# Substitutions in an antibody Fv against LSm6

Our target is the eukaryotic U6 snRNA-associated Sm-like protein LSm6: MSLRKQTPSDFLKQIGRPVVVKLNSGVDYRGVLACLDGYMNIALEQTEEYVNGQLKNKYGDAFIRGNNVLYISTQKRRM

We start from this Fv, numbered sequentially along each chain: VH: EVQLVESGGGLVQPGGSLRLSCAASGFTFKYSIMNWVRQAPGKGLEWVGEIIGLRKSSTTHYAESVKGRFTISRDDSKNSLYLQMNSLKTEDTAVYYCARQDFGSYFYSDDGEGGLPWGQGTTVTVSS VL: DIVMTQTPLSLSVTPGQPASISCKSSQSLLIGGYYNVLNWVLQKPGQSPQRLIYEADNRDSGVPDRFSGSGSGTDFTLKISRVEAEDVGVYYCMQVYTVWTFGQGTKLEIK

Predicted structure:
């Protein structure tokens, strides 16, 4: 089950769209993708933190350092 | 082309202060991750700190050797990075470089870009 | 907090001969299970540092193919298949996994 690497080019089309960023810790961050670099460093806007499916915090701008990122996916359309 | 130009270096006595500047051009400075790196005479490279540009804010991190004495700031409207150095010590004597780590995949960050840019450096000498 | 250890700290190489530099990190540099966030940087005499290799094994544009990087996790190697006079300088490995940390540097000299 080895998947292809996630690279910045895989997600260029997602800038400005809702995404879910899953951290290695299991925490989800949901927000609008503002920036991404080749080391999986991520800037989000309108950011919400979820733990076990429950909203824990809301942030405006957020920075997520790439070493903590497990994956990035398209956010499902349900607010 | 991308350019980074450091300035503000000079001779200063221990306990003094100095402010370095880094002028950036040729890339989108907003959202960038910018770093200060120093090199003491005859020594290797030492990371000093970083500043991460966000839409309306920024965040900074520092090497333990400078924490509490050095402050990194940025002015996105002027494409400029600053290093305020206070309570200077002789071991702070070095060439100081600014260097970027682009933050934004739409900036053509396929990691095949040649020459991740470093500035030419500015020299800080701390001595009596 | 990540310590980068380079060996050897200096090399003296006859032109045309290979060179190999080792870099070991105190913790894994893999992001997402796939990306080794380790760069190799060369500082030629009197110049600013310049990146040669990113993500452990990708050459930057304009870097000759005699340079190659390899390794994963904690153990990394830079190889120069045939050293030329222009390769003189100090080589650093650096991690960009969290902030930046550099190895001590390896000085490459001719002869």
């Amino acid at each position: 089950m080895s998947l292809r690497k996630q690279t910045p080019s895989d997600f260029l089309k997602q800038i400005g769209r809702p995404v879910v960023v899953k951290l290695n810790s299991g925490v989800d961050y949901r927000g609008v993708l503002a920036c991404l670099d080749g080391y999986m460093n991520i800037a989000l806007e309108q950011t919400e933190e979820y733990v076990n499916g429950q909203l824990k915090n809301k942030y405006g701008d957020a920075f997520i350092r790439g070493n903590n990122v497990l994956y990035i996916s398209t956010q499902k359309r349900r607010m | 082309e991308v350019q980074l130009v450091e300035s503000g270096g000079g001779l200063v006595q221990p306990g003094g202060s100095l402010r370095l500047s880094c002028a950036a051009s040729g890339f989108t400075f907003k959202y960038s991750i910018m770093n200060w790196v120093r090199q003491a005479p005859g020594k290797g490279l030492e990371w000093v700190g970083e500043i991460i540009g966000l839409r309306k804010s920024s965040t900074t991190h520092y090497a333990e050797s400078v924490k509490g004495r050095f402050t990194i700031s940025r002015d996105d409207s002027k494409n400029s990075l600053y290093l305020q150095m206070n309570s200077l010590k002789t071991e702070d004597t070095a060439v100081y470089y600014c260097a970027r780590q682009d933050f934004g995949s739409y900036f053509y960050s396929d990691d095949g870009e040649g020459g991740l840019p470093w500035g030419q450096g500015t020299t800080v000498t701390v001595s009596s | 907090d990540i310590v980068m250890t380079q060996t050897p700290l200096s090399l003296s190489v006859t032109p045309g001969q290979p060179a190999s530099i080792s870099c070991k990190s105190s913790q894994s540099l893999l992001i997402g299970g796939y990306y080794n966030v380790l760069n190799w940087v060369l500082q030629k005499p009197g110049q600013s540092p310049q990146r040669l290799i990113y993500e452990a094994d990708n050459r930057d544009s304009g870097v000759p193919d005699r340079f190659s990087g390899s390794g994963s996790g904690t153990d990394f190697t830079l190889k120069i298949s045939r050293v030329e006079a222009e390769d003189v300088g100090v080589y650093y490995c650096m991690q960009v996994y969290t902030v930046w940390t550099f190895g001590q540097g390896t000085k490459l000299e001719i002869k």

Every structure here is computed, and every effect comes from comparing predicted interfaces, not from measurement.

1. We begin with VL p.Val37Ala in CDR-L1, where the valine rests against target Tyr39. Scored against the target, this candidate shows a predicted gain in affinity and becomes the parent, the design we build on and compare with. Alanine still reaches Tyr39, and hydrogen bonds involving backbone atoms appear from VL Glu55 to target Tyr39 and from VL Tyr97 to target Asn67. The smaller side chain may let the neighboring loops settle closer.

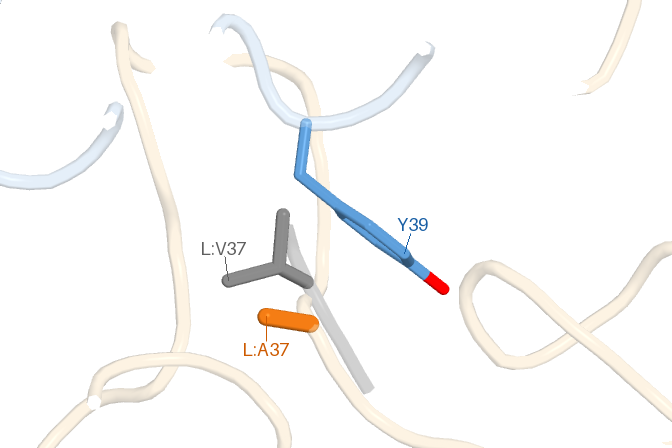
VL p.Val37Ala beside target Tyr39, with the old side chain in gray, the new one in orange and the target residue in blue. Dashes in these pictures mark polar contacts in a single prediction; some don't hold up in repeat predictions, and the text doesn't count them.

2. Next is VH p.Tyr108Ser, at a CDR-H3 position with no lasting target contact. The predicted call is that it does essentially nothing to binding, so we keep the parent. Serine makes no stable contact either, which suggests that the interface has little use for this aromatic ring.

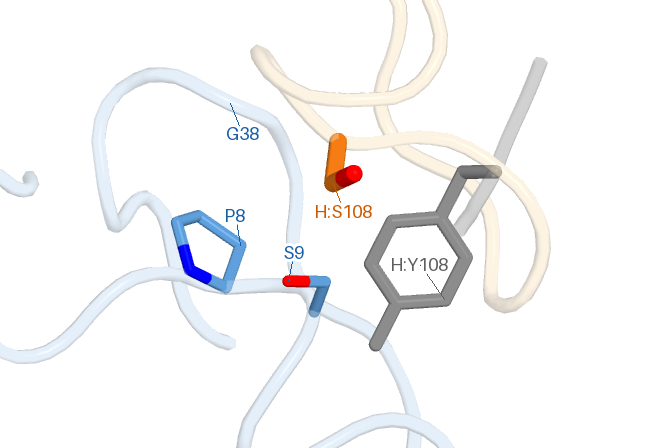
VH p.Tyr108Ser with target Pro8, Ser9 and Gly38, the old binder overlaid on the new pose.

3. VH p.Ile52Leu changes a CDR-H2 residue that lies against target Phe63. The model says it greatly weakens the interface, and the parent stays. The candidate cannot be placed reliably on the target, so we have no new contacts to read. Leucine matches isoleucine in size but branches one carbon farther out, so the fit against Phe63 may depend on shape.

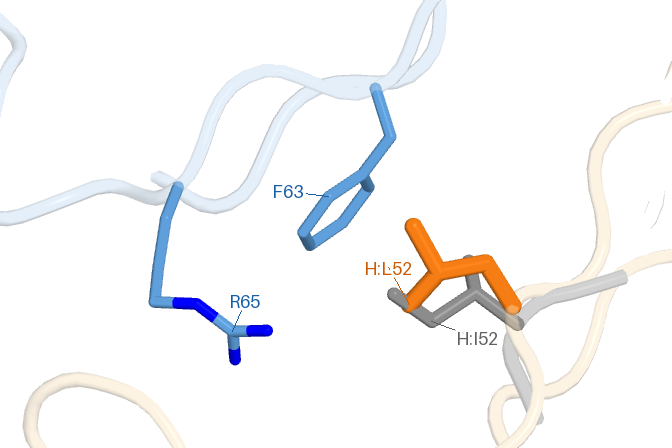
VH p.Ile52Leu with target Phe63 and Arg65, the candidate overlaid on the parent's pose.

4. Now take a pair, VL p.Tyr35Lys/p.Val96Leu. In CDR-L1, Tyr35 touches target Lys5, Thr7 and Met40 and hydrogen-bonds to the backbone of Gln6 and Thr7; in CDR-L3, Val96 touches target Tyr39. Scoring places the pair far above the parent in predicted binding, and both substitutions carry forward. VL Lys35 lies against target Gly38 and hydrogen-bonds to its backbone, while VL Leu96 keeps the Tyr39 contact. VL Thr98 gains a backbone hydrogen bond with target Arg65, although the bond from VL Asn39 to target Tyr39 is among the losses. A flexible lysine suits an exposed carbonyl, and leucine may cover the ring better, but we cannot credit either alone.

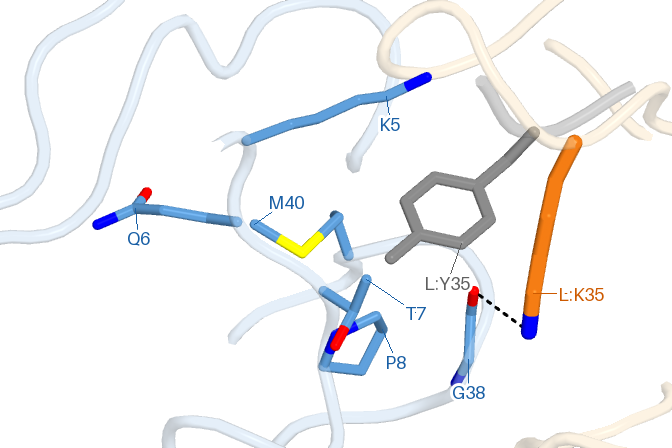
VL p.Tyr35Lys with target Lys5, Gln6, Thr7, Pro8, Gly38 and Met40.

5. VH p.Ser105Tyr replaces a CDR-H3 serine that has no stable partner on the target. This candidate comes out with a large predicted loss in affinity and is set aside. The tyrosine reaches target Leu12, and VH Phe103 adds contacts with target Cys35, Leu36 and Asn41. These gains do not explain the loss: touching more of the target need not mean fitting it better.

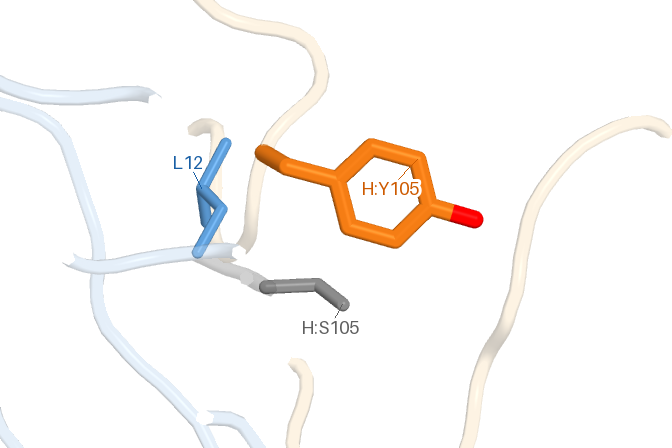
VH p.Ser105Tyr with target Leu12, the old binder overlaid on the new pose.

6. Next door, VH p.Gly104Tyr changes a glycine that also lacks a steady contact. Here the prediction is reduced binding, and the parent stands. Tyrosine finds no partner. VH Phe103 again picks up target Cys35, Leu36 and Asn41, while VH Ser57 loses its backbone hydrogen bond with target Asp61. Glycine may allow a loop shape that a bulky residue strains.

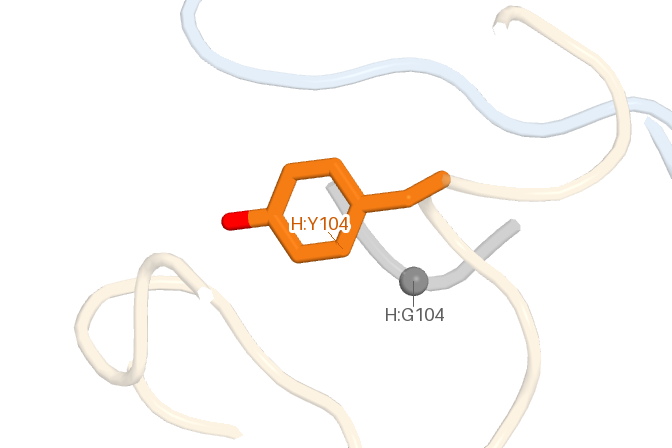
VH p.Gly104Tyr, the old binder overlaid on the new pose, with no target residue near enough to draw.

7. Still in CDR-H3, VH p.Phe103Met replaces a ring that leans on target Asp37. The model says it strengthens the interface, making this the new parent. Methionine keeps the Asp37 contact, and its backbone now hydrogen-bonds to that of target Gly38, although VL Lys35 stops packing against that glycine. A slimmer, more flexible side chain plausibly lets the two backbones meet.

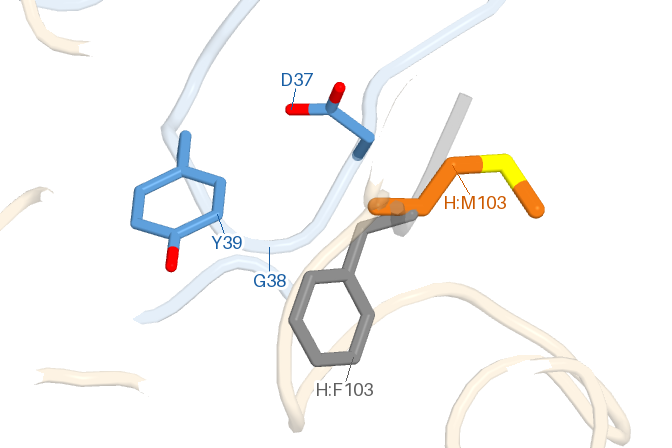
VH p.Phe103Met with target Asp37, Gly38 and Tyr39.

8. VH p.Lys56His/VL p.Gly32Leu alters both chains. The CDR-H2 lysine has a backbone hydrogen bond with target Asp61, and the CDR-L1 glycine only grazes target Lys5. Predicted binding is about level with the parent, which we retain. Histidine preserves the backbone bond, leucine meets target Met40, and VH Phe107 reaches target Leu12. The added hydrophobic contact brings no evident net benefit.

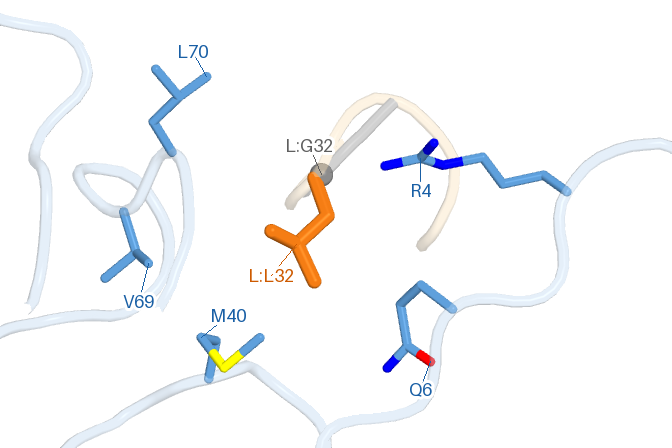
VL p.Gly32Leu with target Arg4, Gln6, Met40, Val69 and Leu70.

9. Now VL p.Gly32Leu comes alone, replacing that same glycine at the edge of target Lys5. The computed result is a large loss in affinity, so glycine stays. Leucine nestles against target Met40 and Val69, and VH Asp102 gains a hydrogen bond to target Tyr39. However, VL Leu96 leaves Tyr39, and VL Tyr97 and Thr98 lose their backbone bonds with target Asn67 and Arg65. The new packing may pull CDR-L3 out of place, though those losses are absent in the paired candidate.

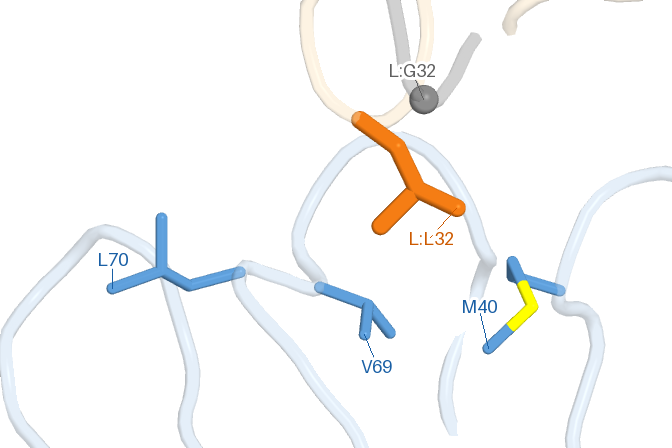
VL p.Gly32Leu with target Met40, Val69 and Leu70.

10. We return to VH p.Ser105Tyr, now on the parent carrying VH Met103, where the serine still has no regular contact. The predicted call is sharply reduced binding, and we keep the parent. This time tyrosine holds on to nothing. Despite some gains elsewhere, VH Tyr106 leaves target Pro8, and the hydrogen bonds from VH Ser57 to target Asp61 and VL Lys35 to target Gly38 disappear. Both tests suggest that the loop accommodates this ring poorly, whether or not it reaches the target.

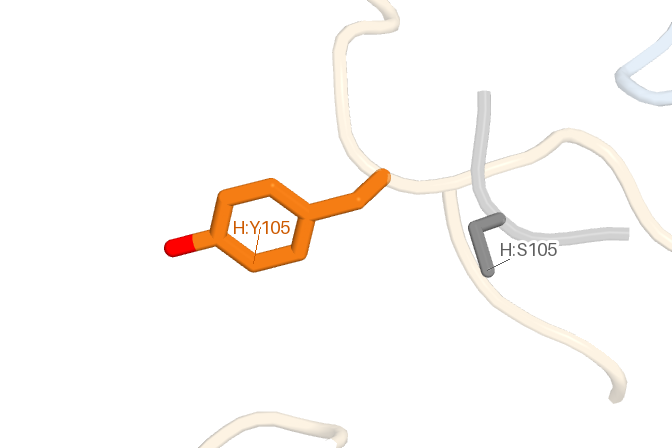
VH p.Ser105Tyr, with no target residue near enough to draw.

11. In CDR-H1, VH p.Tyr31Leu replaces a tyrosine that covers target Ala34, Cys35 and Ala43 and hydrogen-bonds to Glu45. The model says the interface is much weaker, so the parent remains. Leucine retains only Cys35, and VL Leu96 and Tyr97 also lose interactions, while other VH residues add some. Tyrosine probably suits this patch because it offers both a flat ring for the small strand residues and a hydroxyl for the acid.

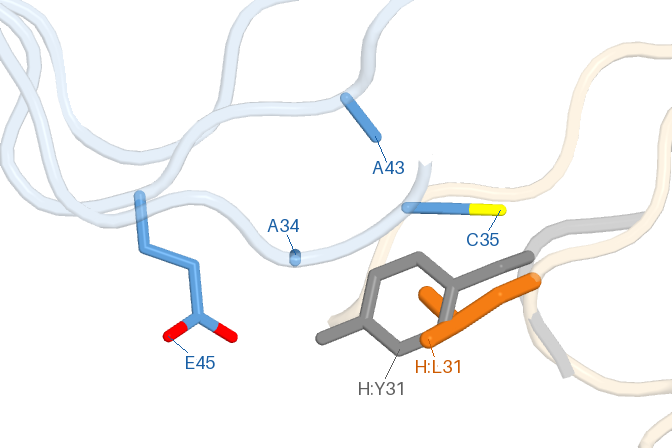
VH p.Tyr31Leu with target Ala34, Cys35, Ala43 and Glu45.

12. VL p.Ile31Ser changes a CDR-L1 residue that sits against target Tyr39 and Asn67. Scoring puts its predicted binding far below the parent's, and isoleucine stays. Serine merely brushes target Tyr39 and Gly66, VL Lys35 slips off Tyr39, and VL Tyr97 loses its backbone bond with target Asn67. A small polar residue likely cannot fill the space that isoleucine occupies.

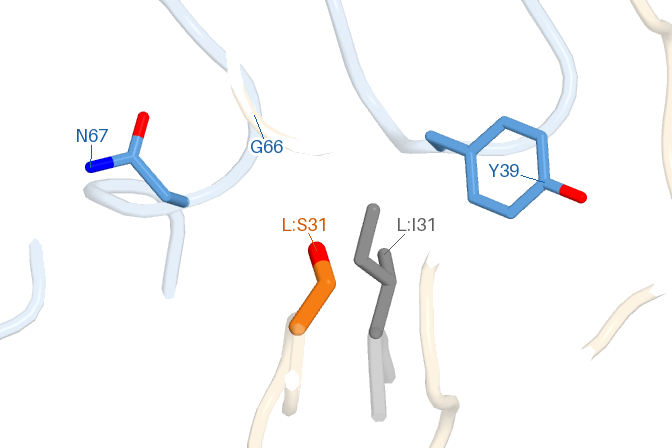
VL p.Ile31Ser with target Tyr39, Gly66 and Asn67.

13. With VH p.Arg55Trp, we change a CDR-H2 arginine that lies along target Glu45 and forms a salt bridge with it. This candidate shows a large drop in predicted affinity and is not kept. Tryptophan only skims target Asp61, and VH Ser57 loses a hydrogen bond to that residue. The likely cost is the charge pair, which a neutral ring cannot replace.

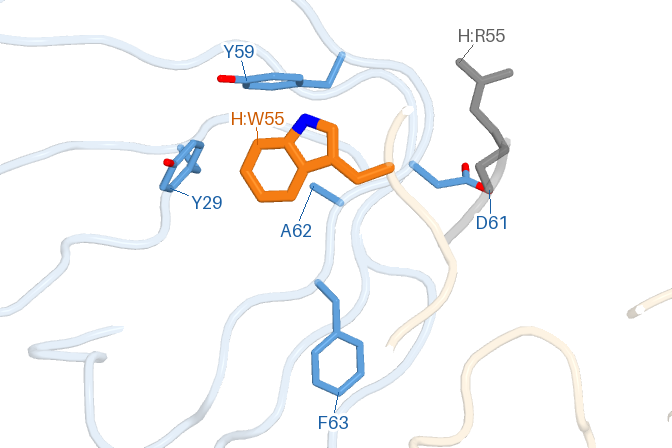
VH p.Arg55Trp with target Tyr29, Tyr59, Asp61, Ala62 and Phe63, the old binder overlaid on the new pose.

14. VH p.Gly104Arg revisits the CDR-H3 glycine, which in this parent lightly touches target Gly38 and Tyr39. The prediction is greatly reduced binding, leaving the parent in place. Arginine finds no lasting partner, VH Met103 loses its backbone bond with target Gly38, and VH Tyr106 shifts from target Pro8 to Ile15. Since tyrosine also fares worse here, the loop probably needs glycine's small size or backbone freedom.

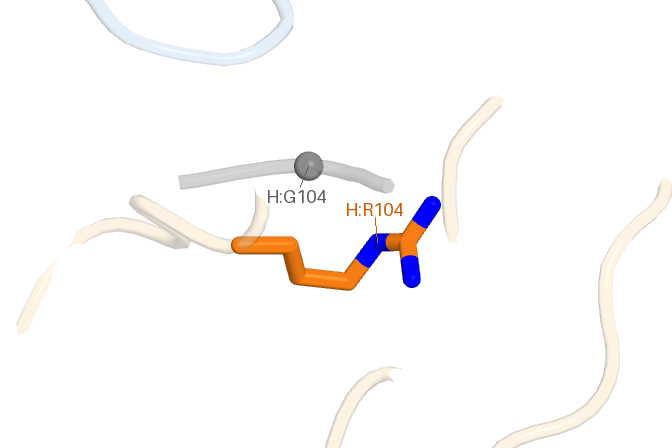
VH p.Gly104Arg, the old binder overlaid on the new pose, with no target residue near enough to draw.

15. VH p.Tyr106Asn/VL p.Tyr34Pro replaces two tyrosines, one in CDR-H3 against target Pro8 and one in CDR-L1 against target Lys5. The model says the pair weakens the interface severely, and neither is adopted. Asparagine hardly reaches target Pro8 and Gly38, proline has no stable contact, and VH Ser57, VL Lys35 and VL Tyr97 each lose an interaction. The rings may help hold the target's N-terminal region, but we cannot separate their contributions.

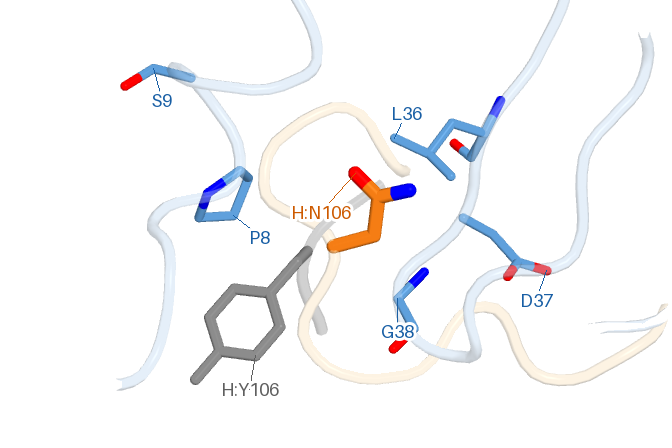
VH p.Tyr106Asn with target Pro8, Ser9, Leu36, Asp37 and Gly38.

16. VH p.Lys56His now comes alone, at the residue with a backbone hydrogen bond to target Asp61. Its predicted binding falls far below the parent's, so lysine stays. Histidine keeps that bond and VH Asp102 gains one to target Tyr39, but bonds from VH Ser57 to target Asp61 and VL Tyr97 to target Asn67 are lost. Notice that this substitution and VL p.Gly32Leu each fare badly alone yet are about neutral together. The contacts do not clearly explain why.

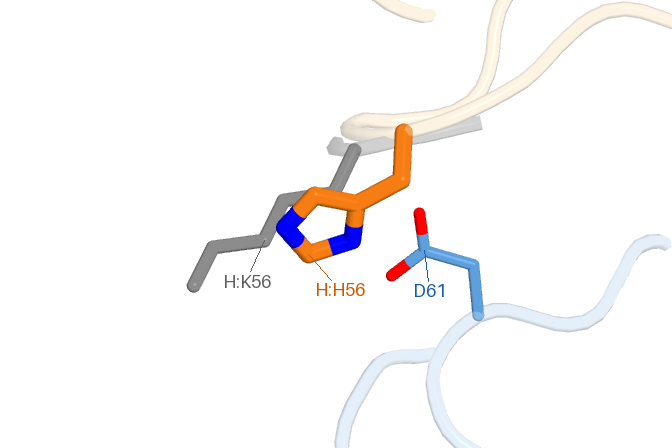
VH p.Lys56His with target Asp61.

The best design overall is candidate 7, carrying VH p.Phe103Met and VL p.Val37Ala/p.Tyr35Lys/p.Val96Leu. It has a confidently modelled interface and is predicted to bind far better than the starting Fv.

Its sequence is: VH: EVQLVESGGGLVQPGGSLRLSCAASGFTFKYSIMNWVRQAPGKGLEWVGEIIGLRKSSTTHYAESVKGRFTISRDDSKNSLYLQMNSLKTEDTAVYYCARQDMGSYFYSDDGEGGLPWGQGTTVTVSS VL: DIVMTQTPLSLSVTPGQPASISCKSSQSLLIGGYKNALNWVLQKPGQSPQRLIYEADNRDSGVPDRFSGSGSGTDFTLKISRVEAEDVGVYYCMQLYTVWTFGQGTKLEIK

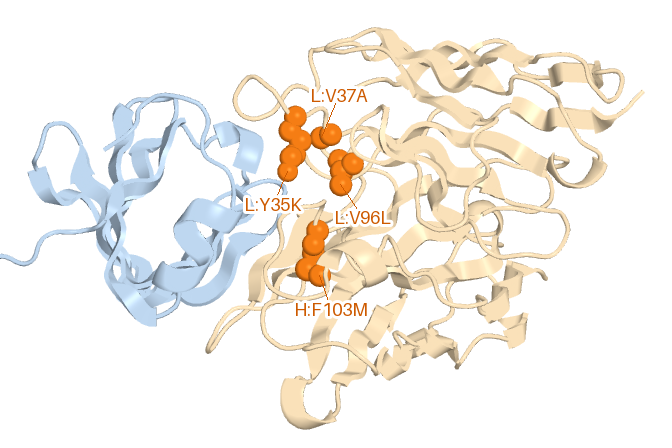
The final complex, with the target in pale blue, the binder in pale orange and the side chains that differ from the start as orange spheres.

So what does LSm6 want from a binder? The predictions favor surrounding target Tyr39 with aliphatic side chains of particular sizes: a substantial Ile31 and a small Ala37 in VL, joined by Leu96. They also favor hydrogen bonds to the backbone of target Gly38, made by flexible VL Lys35 and the backbone of VH Met103. Remember that VL Lys35 and Leu96 are supported only as a pair.

Along the target's strands, they favor a ring with a hydroxyl at VH Tyr31, a positive charge at VH Arg55 for target Glu45, and beta-branched VH Ile52 against target Phe63. The best model also retains a salt bridge from VH Glu50 to target Arg65, along with backbone bonds from CDR-H2 to target Asp61 and from CDR-L3 to target Arg65 and Asn67.

The predictions argue against bulky residues at VH Gly104 and Ser105, against replacing VH Tyr106 and VL Tyr34 together, and against either VH p.Lys56His or VL p.Gly32Leu alone. Above all, they favor refining the fit around target Gly38 and Tyr39 while keeping the other anchors in place.